Scientist: The target is the antitoxin Xre/MbcA/ParS-like toxin-binding domain-containing protein from unclassified Deltaproteobacteria.

Target sequence: METNMKRPLYSEILTATIDDEGRYDAMKLAGVLDWTQQEIAQYLDKDPSTVSRFSASLNYQQPLSELAAVIFHLLKLMDNDLRITRAWLRTPIHVFEGKSPKEKILHHDLRAVDSLLEEIESGFSV

Starting minibinder: MSFSEWLEELLEALRAAMRGDPDLAPVLEEILDDLERAAEEEGDKAMARIVKLLRRELKRDPKAAGRGLETFLEEMIEEEEEQ

Predicted starting complex, target first:
């Protein structure tokens, strides 16, 4: 289906990443990003089966909150278009030497992606 | 024509140019112009931002920009097919 209904409200996307107690859930965040269990576990530097069983563990809250902050920043820049956000995350770019933003995140360089988003924000005015 | 069919046409044009033309810049500019025009007609701010990002890539390295645009189009087609 090819409709503009692909732009949920920001609050709906946020709600899709947390559990009933308001904690980030690794498997829910992976679902929003269309990442596999192995990929979100790679980001967390944890065993995939452990992550799926204990997906909202307190040990994960800081790294999941850091990832979510970058992802929500990107979503805001992309007008909450989750489809375009997912596609761009997989797009190789020159500043990352042919790696995608997703690849940078999975190799523990979330800060490089965050810095790029800040540069994009400042550069769009010109 | 559906949006995904249109994206497939752009992707085919890009791939044909990548096979036969060592200077990709004019083809990439034309594709980006088409994407920008469509984004403006639909008020699609997300696509407009992608176009600006890919134009920056094009200024630095046309081959890298071509591969980035190719992957972006492929991913968008896949996202459209998940319906």
């Amino acid at each position: 289906m090819e409709t503009n209904m692909k732009r949920p409200l920001y609050s709906e996307i946020l709600t899709a990443t947390i559990d009933d107690e308001g904690r980030y859930d690794a498997m829910k965040l992976a679902g929003v990003l269309d990442w596999t269990q192995q990929e979100i576990a790679q980001y967390l530097d944890k065993d995939p089966s452990t992550v799926s069983r204990f997906s909202a563990s307190l040990n994960y809250q800081q790294p999941l909150s850091e990832l979510a902050a970058v992802i929500f920043h990107l979503l805001k820049l992309m007008d909450n278009d989750l489809r375009i956000t997912r596609a761009w995350l997989r797009t190789p770019i020159h500043v990352f030497e042919g790696k995608s933003p997703k690849e940078k995140i999975l190799h523990h360089d979330l800060r490089a992606v965050d810095s790029l988003l800040e540069e994009i924000e400042s550069g769009f005015s010109v | 024509m559906s949006f995904s069919e249109w994206l497939e046409e752009l992707l085919e044009a890009l791939r044909a140019a990548m096979r036969g033309d060592p200077d990709l810049a004019p083809v990439l500019e034309e594709i980006l112009d088409d994407l920008e025009r469509a984004a403006e007609e639909e008020g699609d701010k997300a696509m407009a931002r992608i176009v600006k990002l890919l134009r920056r890539e094009l200024k630095r390295d046309p081959k890298a920009a071509g591969r980035g645009l190719e992957t972006f189009l492929e991913e968008m087609i896949e996202e459209e097919e998940e319906q």

Colleague: Every structure and binding effect here is computed, a presumably reasonable guess from structure prediction rather than a measurement.

Scientist: What happens when the binder takes D44→M, D61→H and M76→F?

Colleague: Predicted affinity falls. In the binder's loops, M44 gives up the aspartate's salt bridge to target R7, while H61 gains a hydrogen bond to target H94. On helix 4, F76 keeps contact with target I84 and trades A87 for R83. The lost salt bridge may outweigh the gains, though this mutant cannot separate them.

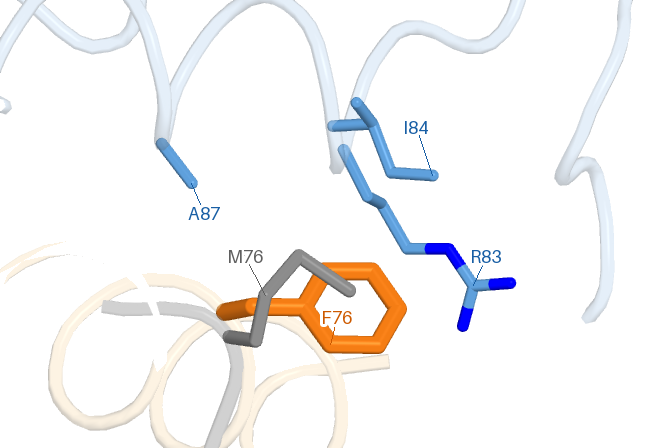
M76→F beside target R83, I84 and A87, with the old side chain gray, the new one orange and target residues blue. These views use one predicted model apiece and draw its polar contacts as dashes; the discussion ignores those that don't recur across predictions.

Scientist: And D44→F, E80→N and E82→Q?

Colleague: Predicted binding is far weaker, with no reliable placement of the binder. Removing these acids could ease repulsion from target D81 and D34, but it also sacrifices salt bridges from D44 to target R7 and from E80 to target R83.

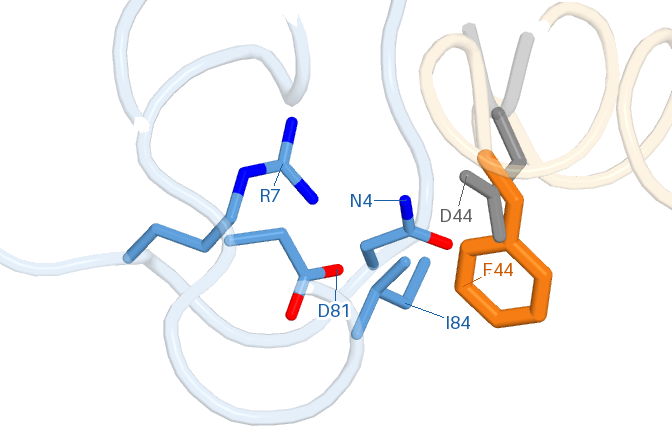
D44→F with target N4, R7, D81 and I84.

Scientist: What about K52→R alone, on helix 3?

Colleague: Predicted affinity is about the same, and the parent stays. The lysine lies against target F124, whereas the arginine finds no lasting partner. Binder L53 also leaves F124, but binder R56 gains a hydrogen bond to the backbone of target S125, which perhaps compensates.

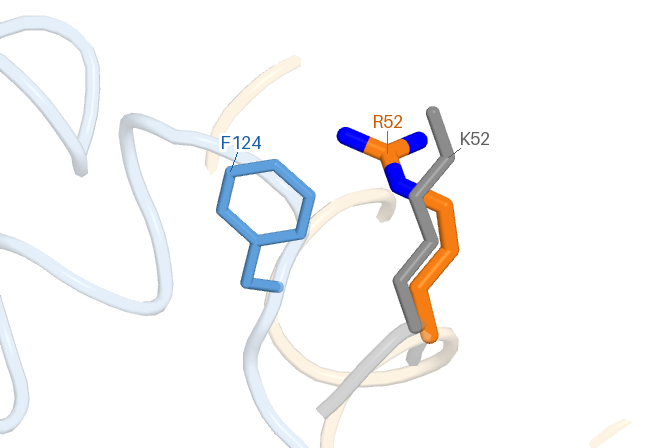
K52→R with target F124.

Scientist: How does the mutant with M47→Y, E75→N and E79→D fare?

Colleague: It ranks far lower, and its pose is uncertain. In the parent, M47 touches target I84, while E75 and E79 on helix 4 form salt bridges with target R90 and R86, respectively. Asparagine has no charge and aspartate has less reach, so those pairings may suffer, though the bulky tyrosine could also contribute.

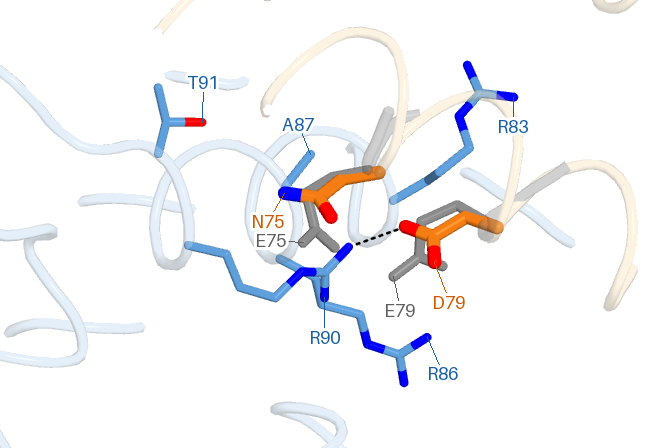
E79→D and E75→N with target R83, R86, A87, R90 and T91.

Scientist: Suppose we take I50→V, R56→L and F72→L.

Colleague: Predicted affinity falls sharply, and the binder settles in a different pose. I50 normally rests on target M78, I84 and W88, and F72 on target I84 and A87. Now V50 meets target S11 and L14, L72 meets Y10, and L56 grazes G22. The smaller side chains at 50 and 72 may no longer fill the original hydrophobic site.

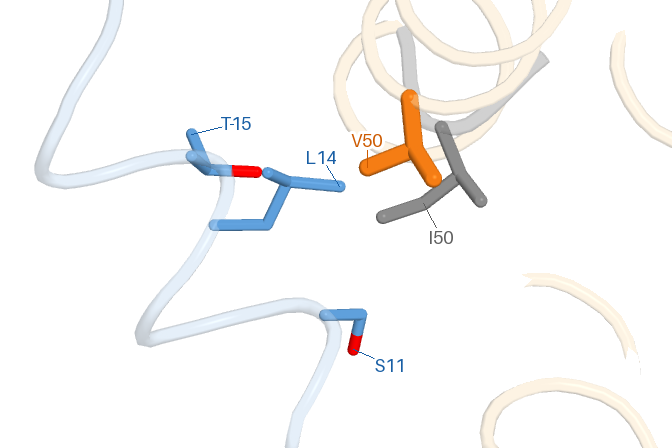
I50→V with target S11, L14 and T15, the old binder laid onto the new pose.

Scientist: What do G68→E, M76→T and Q83→H do?

Colleague: That mutant is predicted to bind much more weakly. E68 reaches target I93 and the H94 backbone, and H83 hydrogen-bonds to target R86. However, T76 only brushes target I84 and A87, where methionine sits snugly. Binder M47 also loses target I84, and binder L53 loses W88 and F124. The new polar contacts apparently cannot make up for the hydrophobic packing.

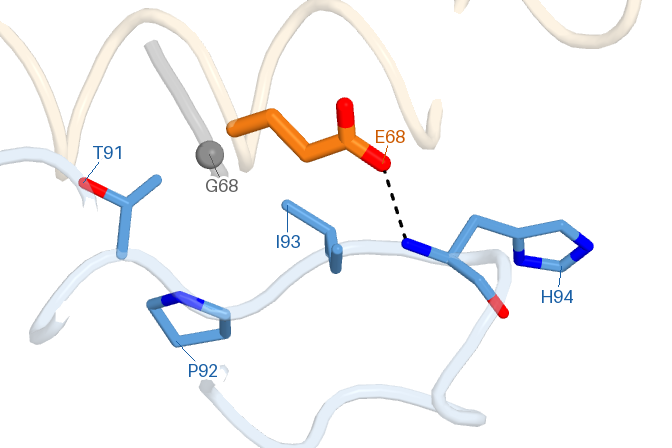
G68→E with target T91, P92, I93 and H94.

Scientist: And K45→G, E79→I and Q83→A together?

Colleague: Predicted affinity is far lower, and no convincing complex emerges. The mutations remove the side chains that meet target D79, R86 and R83, including the acid that pairs with R86. Glycine might also loosen helix 3, so the cause remains open.

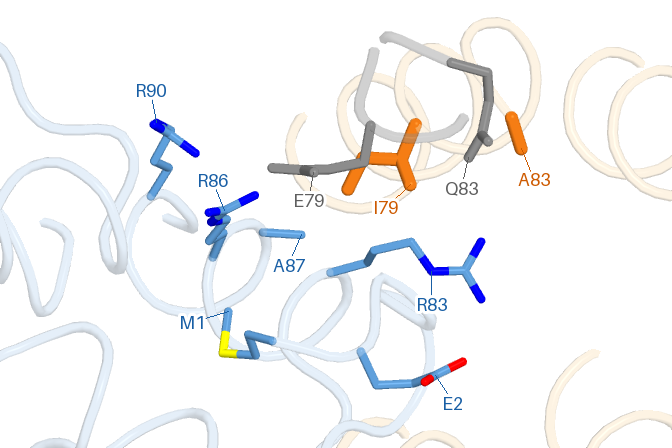
E79→I and Q83→A with target M1, E2, R83, R86, A87 and R90.

Scientist: What about just L53→V?

Colleague: Predicted binding is much weaker, and the binder has no dependable pose. From helix 3, leucine reaches target W88, I120 and F124. Valine is also hydrophobic, but it is shorter and less suited to a helix. Because this mutation stands alone, it suggests that the site needs leucine's reach or shape.

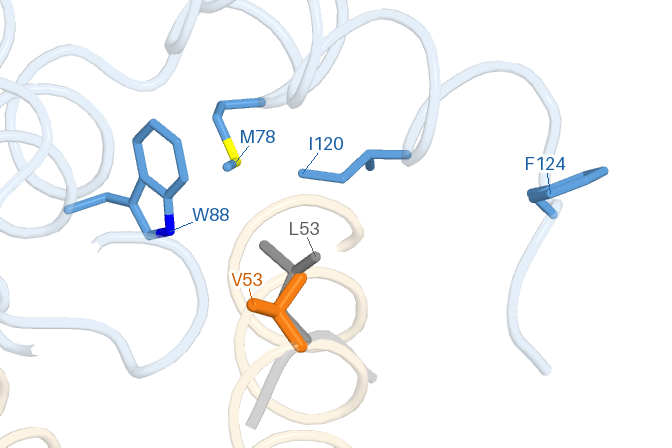
L53→V with target M78, W88, I120 and F124.

Scientist: How about D61→H, T71→V and M76→F?

Colleague: Predicted affinity rises, and this becomes the parent. H61 rests against target H94 and hydrogen-bonds to it, where aspartate hardly reaches, and binder A64 joins it as R60 withdraws. V71 keeps the contact with target P92, a nonpolar ring that plausibly suits valine better than threonine. F76 lies against target R83 and I84. The first mutant shares H61 and F76, so keeping D44, adding V71, or both make the difference.

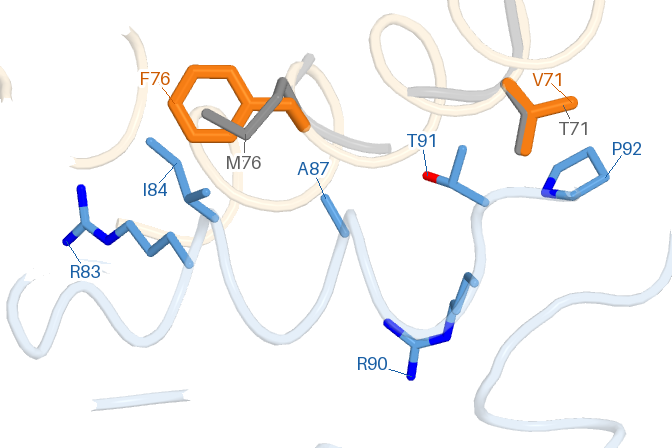
M76→F and T71→V with target R83, I84, A87, R90, T91 and P92.

Scientist: From that parent, what do A46→K, E75→Q and F76→Y give?

Colleague: Predicted affinity falls steeply, leaving the pose unresolved. A46 on helix 3 sits close against target M78, D81 and I84, where lysine may not fit. Glutamine also removes a charge beside target R90, and tyrosine adds a hydroxyl near target I84. Any of these could contribute.

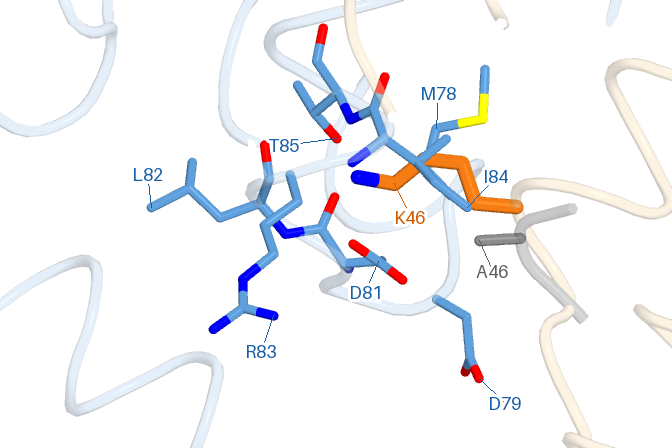
A46→K with target M78, D79, D81, R83 and I84, the mutant laid onto the parent's pose.

Scientist: And K52→L, R60→N and G68→V?

Colleague: The mutant ranks much lower and cannot be placed with confidence. K52 touches target F124, but R60 has no steady partner and G68 only skims target T91 and P92, so the contacts explain little. Valine might crowd that target loop.

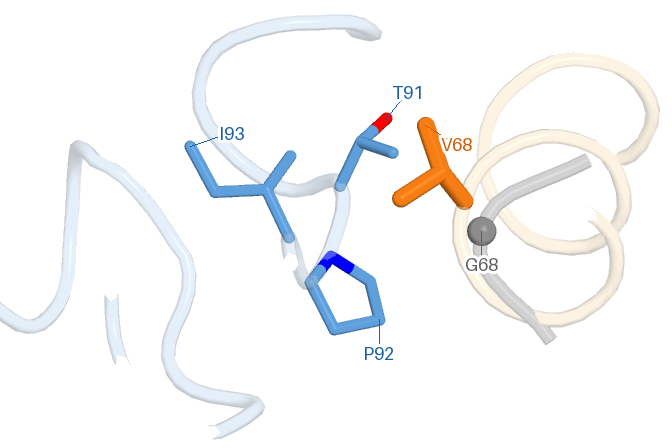
G68→V with target T91, P92 and I93, the mutant laid onto the parent's pose.

Scientist: What comes of R49→F, K52→M and V71→S?

Colleague: It is predicted to bind far more weakly. F49 spreads across target L77, M78 and I120, where the parent's arginine meets just M78. But M52 loses target F124, and the small, polar S71 scarcely reaches target P92. Those losses may outweigh the added aromatic surface.

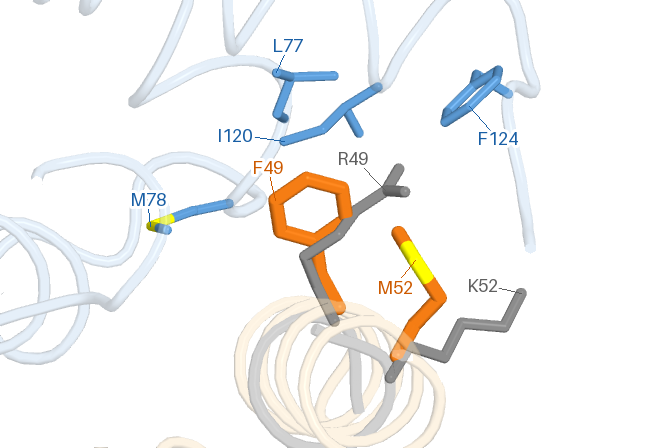
R49→F and K52→M with target L77, M78, I120 and F124.

Scientist: How do R56→I, F72→W and E75→Q turn out?

Colleague: Predicted affinity is much lower, with no trustworthy pose. Isoleucine cannot keep R56's salt bridge to target E119, tryptophan adds bulk by target I84 and A87, and glutamine neutralizes the acid beside target R90. Which change matters is unclear.

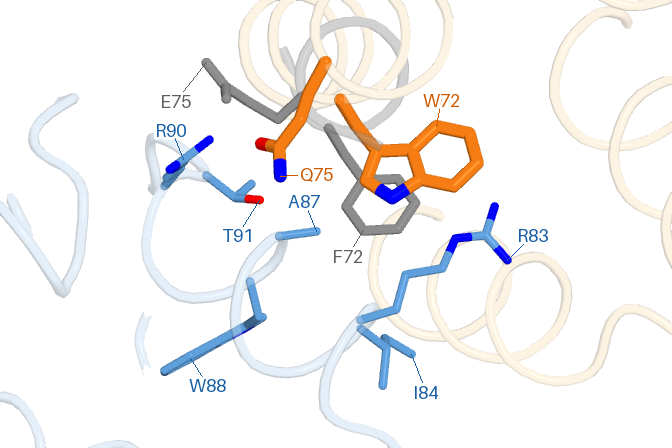
F72→W and E75→Q with target R83, I84, A87, W88, R90 and T91.

Scientist: Next, D44→M, I50→T and K52→N?

Colleague: Predicted binding is far weaker, and the placement is unreliable. Threonine puts a hydroxyl where isoleucine fits against target M78, I84 and W88, probably a poor match for that nonpolar patch. The changes near target D81 and F124 could add to the loss.

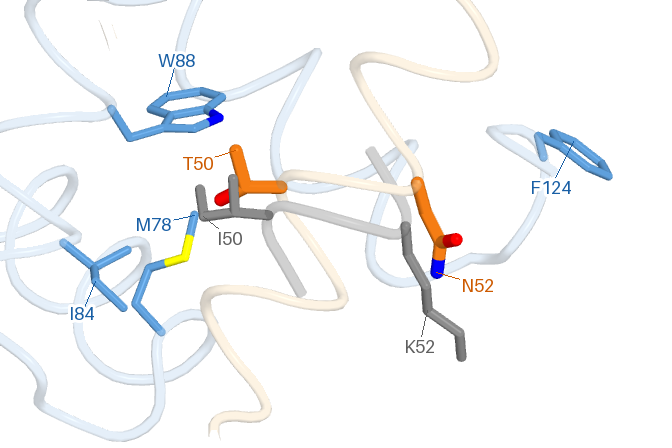
I50→T and K52→N with target M78, I84, W88 and F124.

Scientist: And I50→A, F72→L and Q83→M?

Colleague: Predicted affinity falls a long way, without a settled pose. Both 50 and 72 shrink around target I84, and binder Q83 can no longer hydrogen-bond to target R83. Every mutant that shrinks I50 ranks far lower, which suggests its bulk matters, although each carries other mutations.

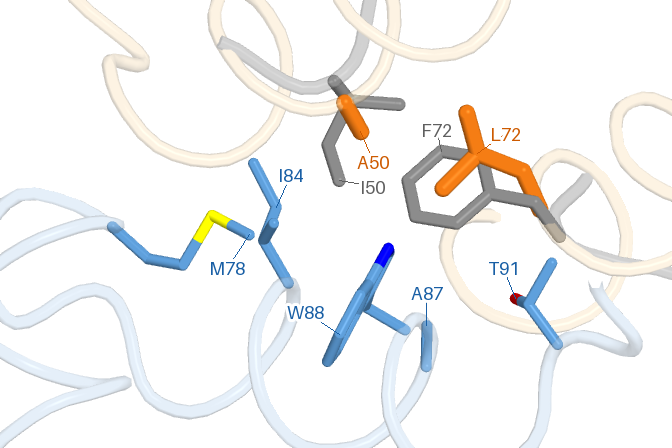
I50→A and F72→L with target M78, I84, A87, W88 and T91, the mutant laid onto the parent's pose.

Scientist: What does D44→M do by itself?

Colleague: Predicted affinity is lower. Methionine removes a like charge near target D81 but makes only glancing contact with D81 and I84. Binder R49 shifts from target M78 to F124, and binder F72 gains target W88 and T91. The contacts do not clearly explain the drop, but this loop may prefer a small polar residue.

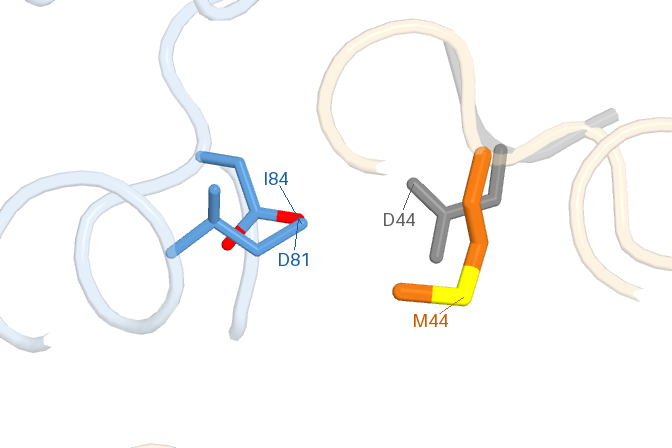
D44→M with target D81 and I84.

Scientist: Then D44→S, F72→W and E75→N?

Colleague: Predicted binding is essentially unchanged, so the parent stays. S44 just grazes target I84, W72 keeps I84 and A87 while adding W88, and N75 still lies against A87 and R90. Meanwhile binder M47 loses target I84, and binder E79 loses its salt bridge to R90. W72 and N75 can therefore be tolerated, at least in this combination.

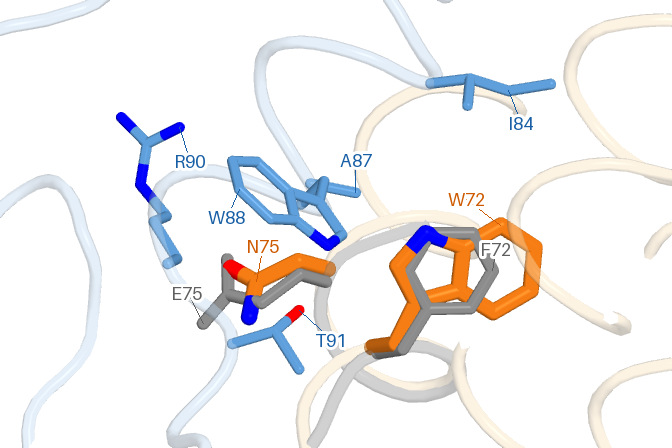
F72→W and E75→N with target I84, A87, W88, R90 and T91.

Scientist: What about R56→H on helix 3?

Colleague: It is predicted to bind more tightly and becomes the parent. Arginine's salt bridge to target E119 gives way to histidine resting on target F124. Contact between the rings seems to be worth more here than that charge pair, which water may weaken.

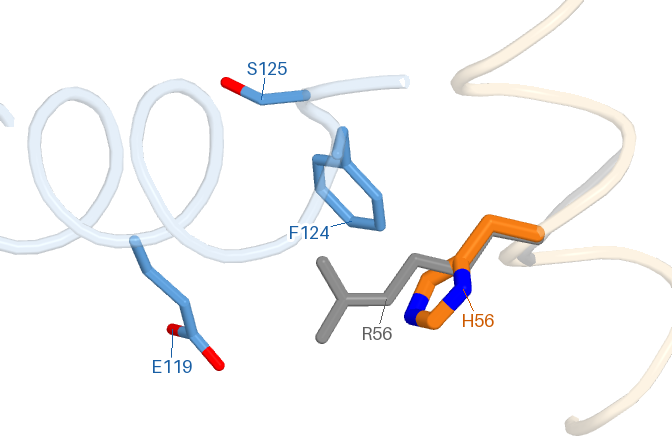
R56→H with target E119, F124 and S125.

Scientist: And F3→Y, A46→G and E80→V?

Colleague: Predicted affinity is higher, and these mutations are kept. On helix 1, Y3 meets target M1 and T3, where phenylalanine has no steady contact. G46 retains only light contact around target M78 and I84, and V80 gives up the salt bridge to target R83. Elsewhere, binder F72 gains target W88 and binder E75 forms a salt bridge with R90. Glycine may let the helices settle differently, but no mutation can be credited alone.

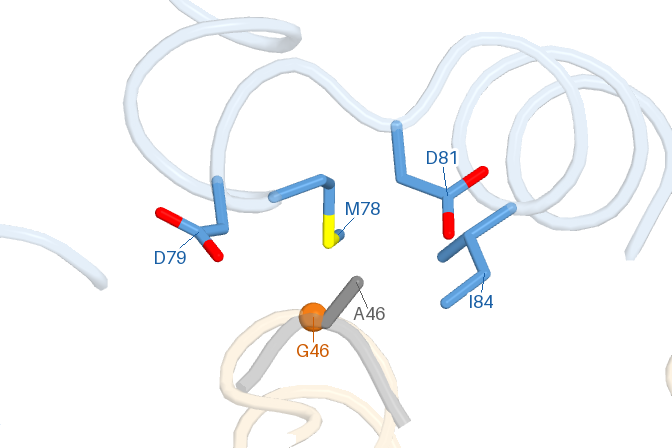
A46→G with target M78, D79, D81 and I84.

Scientist: Which design is best overall?

Colleague: That last one, which carries F3→Y, A46→G, R56→H, D61→H, T71→V, M76→F and E80→V. It ranks far higher than the start, and its interface is predicted with confidence.

Final sequence: MSYSEWLEELLEALRAAMRGDPDLAPVLEEILDDLERAAEEEGDKGMARIVKLLRHELKRHPKAAGRGLEVFLEEFIEEVEEQ

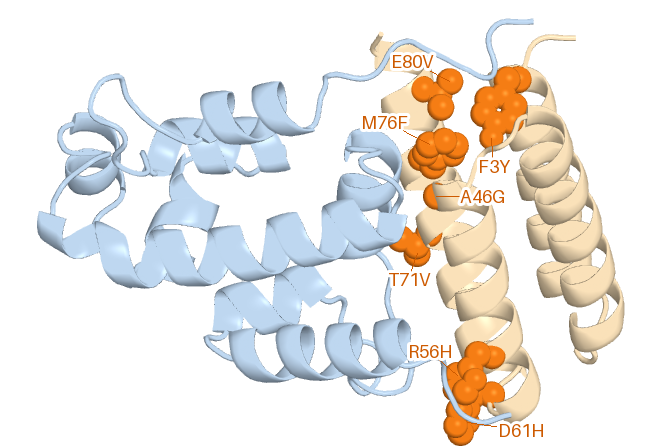
The final complex, with the target pale blue, the binder pale orange and side chains that differ from the start as orange spheres.

Scientist: So what does this target want from a binder?

Colleague: The predictions favor hydrophobic side chains on helices 3 and 4 covering target M78, I84, A87, W88, I120 and F124. That means leucine at binder position 53, isoleucine at 50, and aromatic rings at 72 and 76. Around that core, they favor histidine at 56 against target F124, histidine at 61 against H94, valine at 71 against P92, and tyrosine at 3 by the target's N terminus. Binder E79 and E75 complement target R86 and R90, although 75 can accept asparagine.

The clearest things to avoid are valine at 53 and methionine at 44, each of which lowers predicted affinity alone. Combined mutations also argue, less firmly, against shrinking 50 or 72, enlarging 46 or 68, replacing E79, and putting small polar residues at 71 or 76.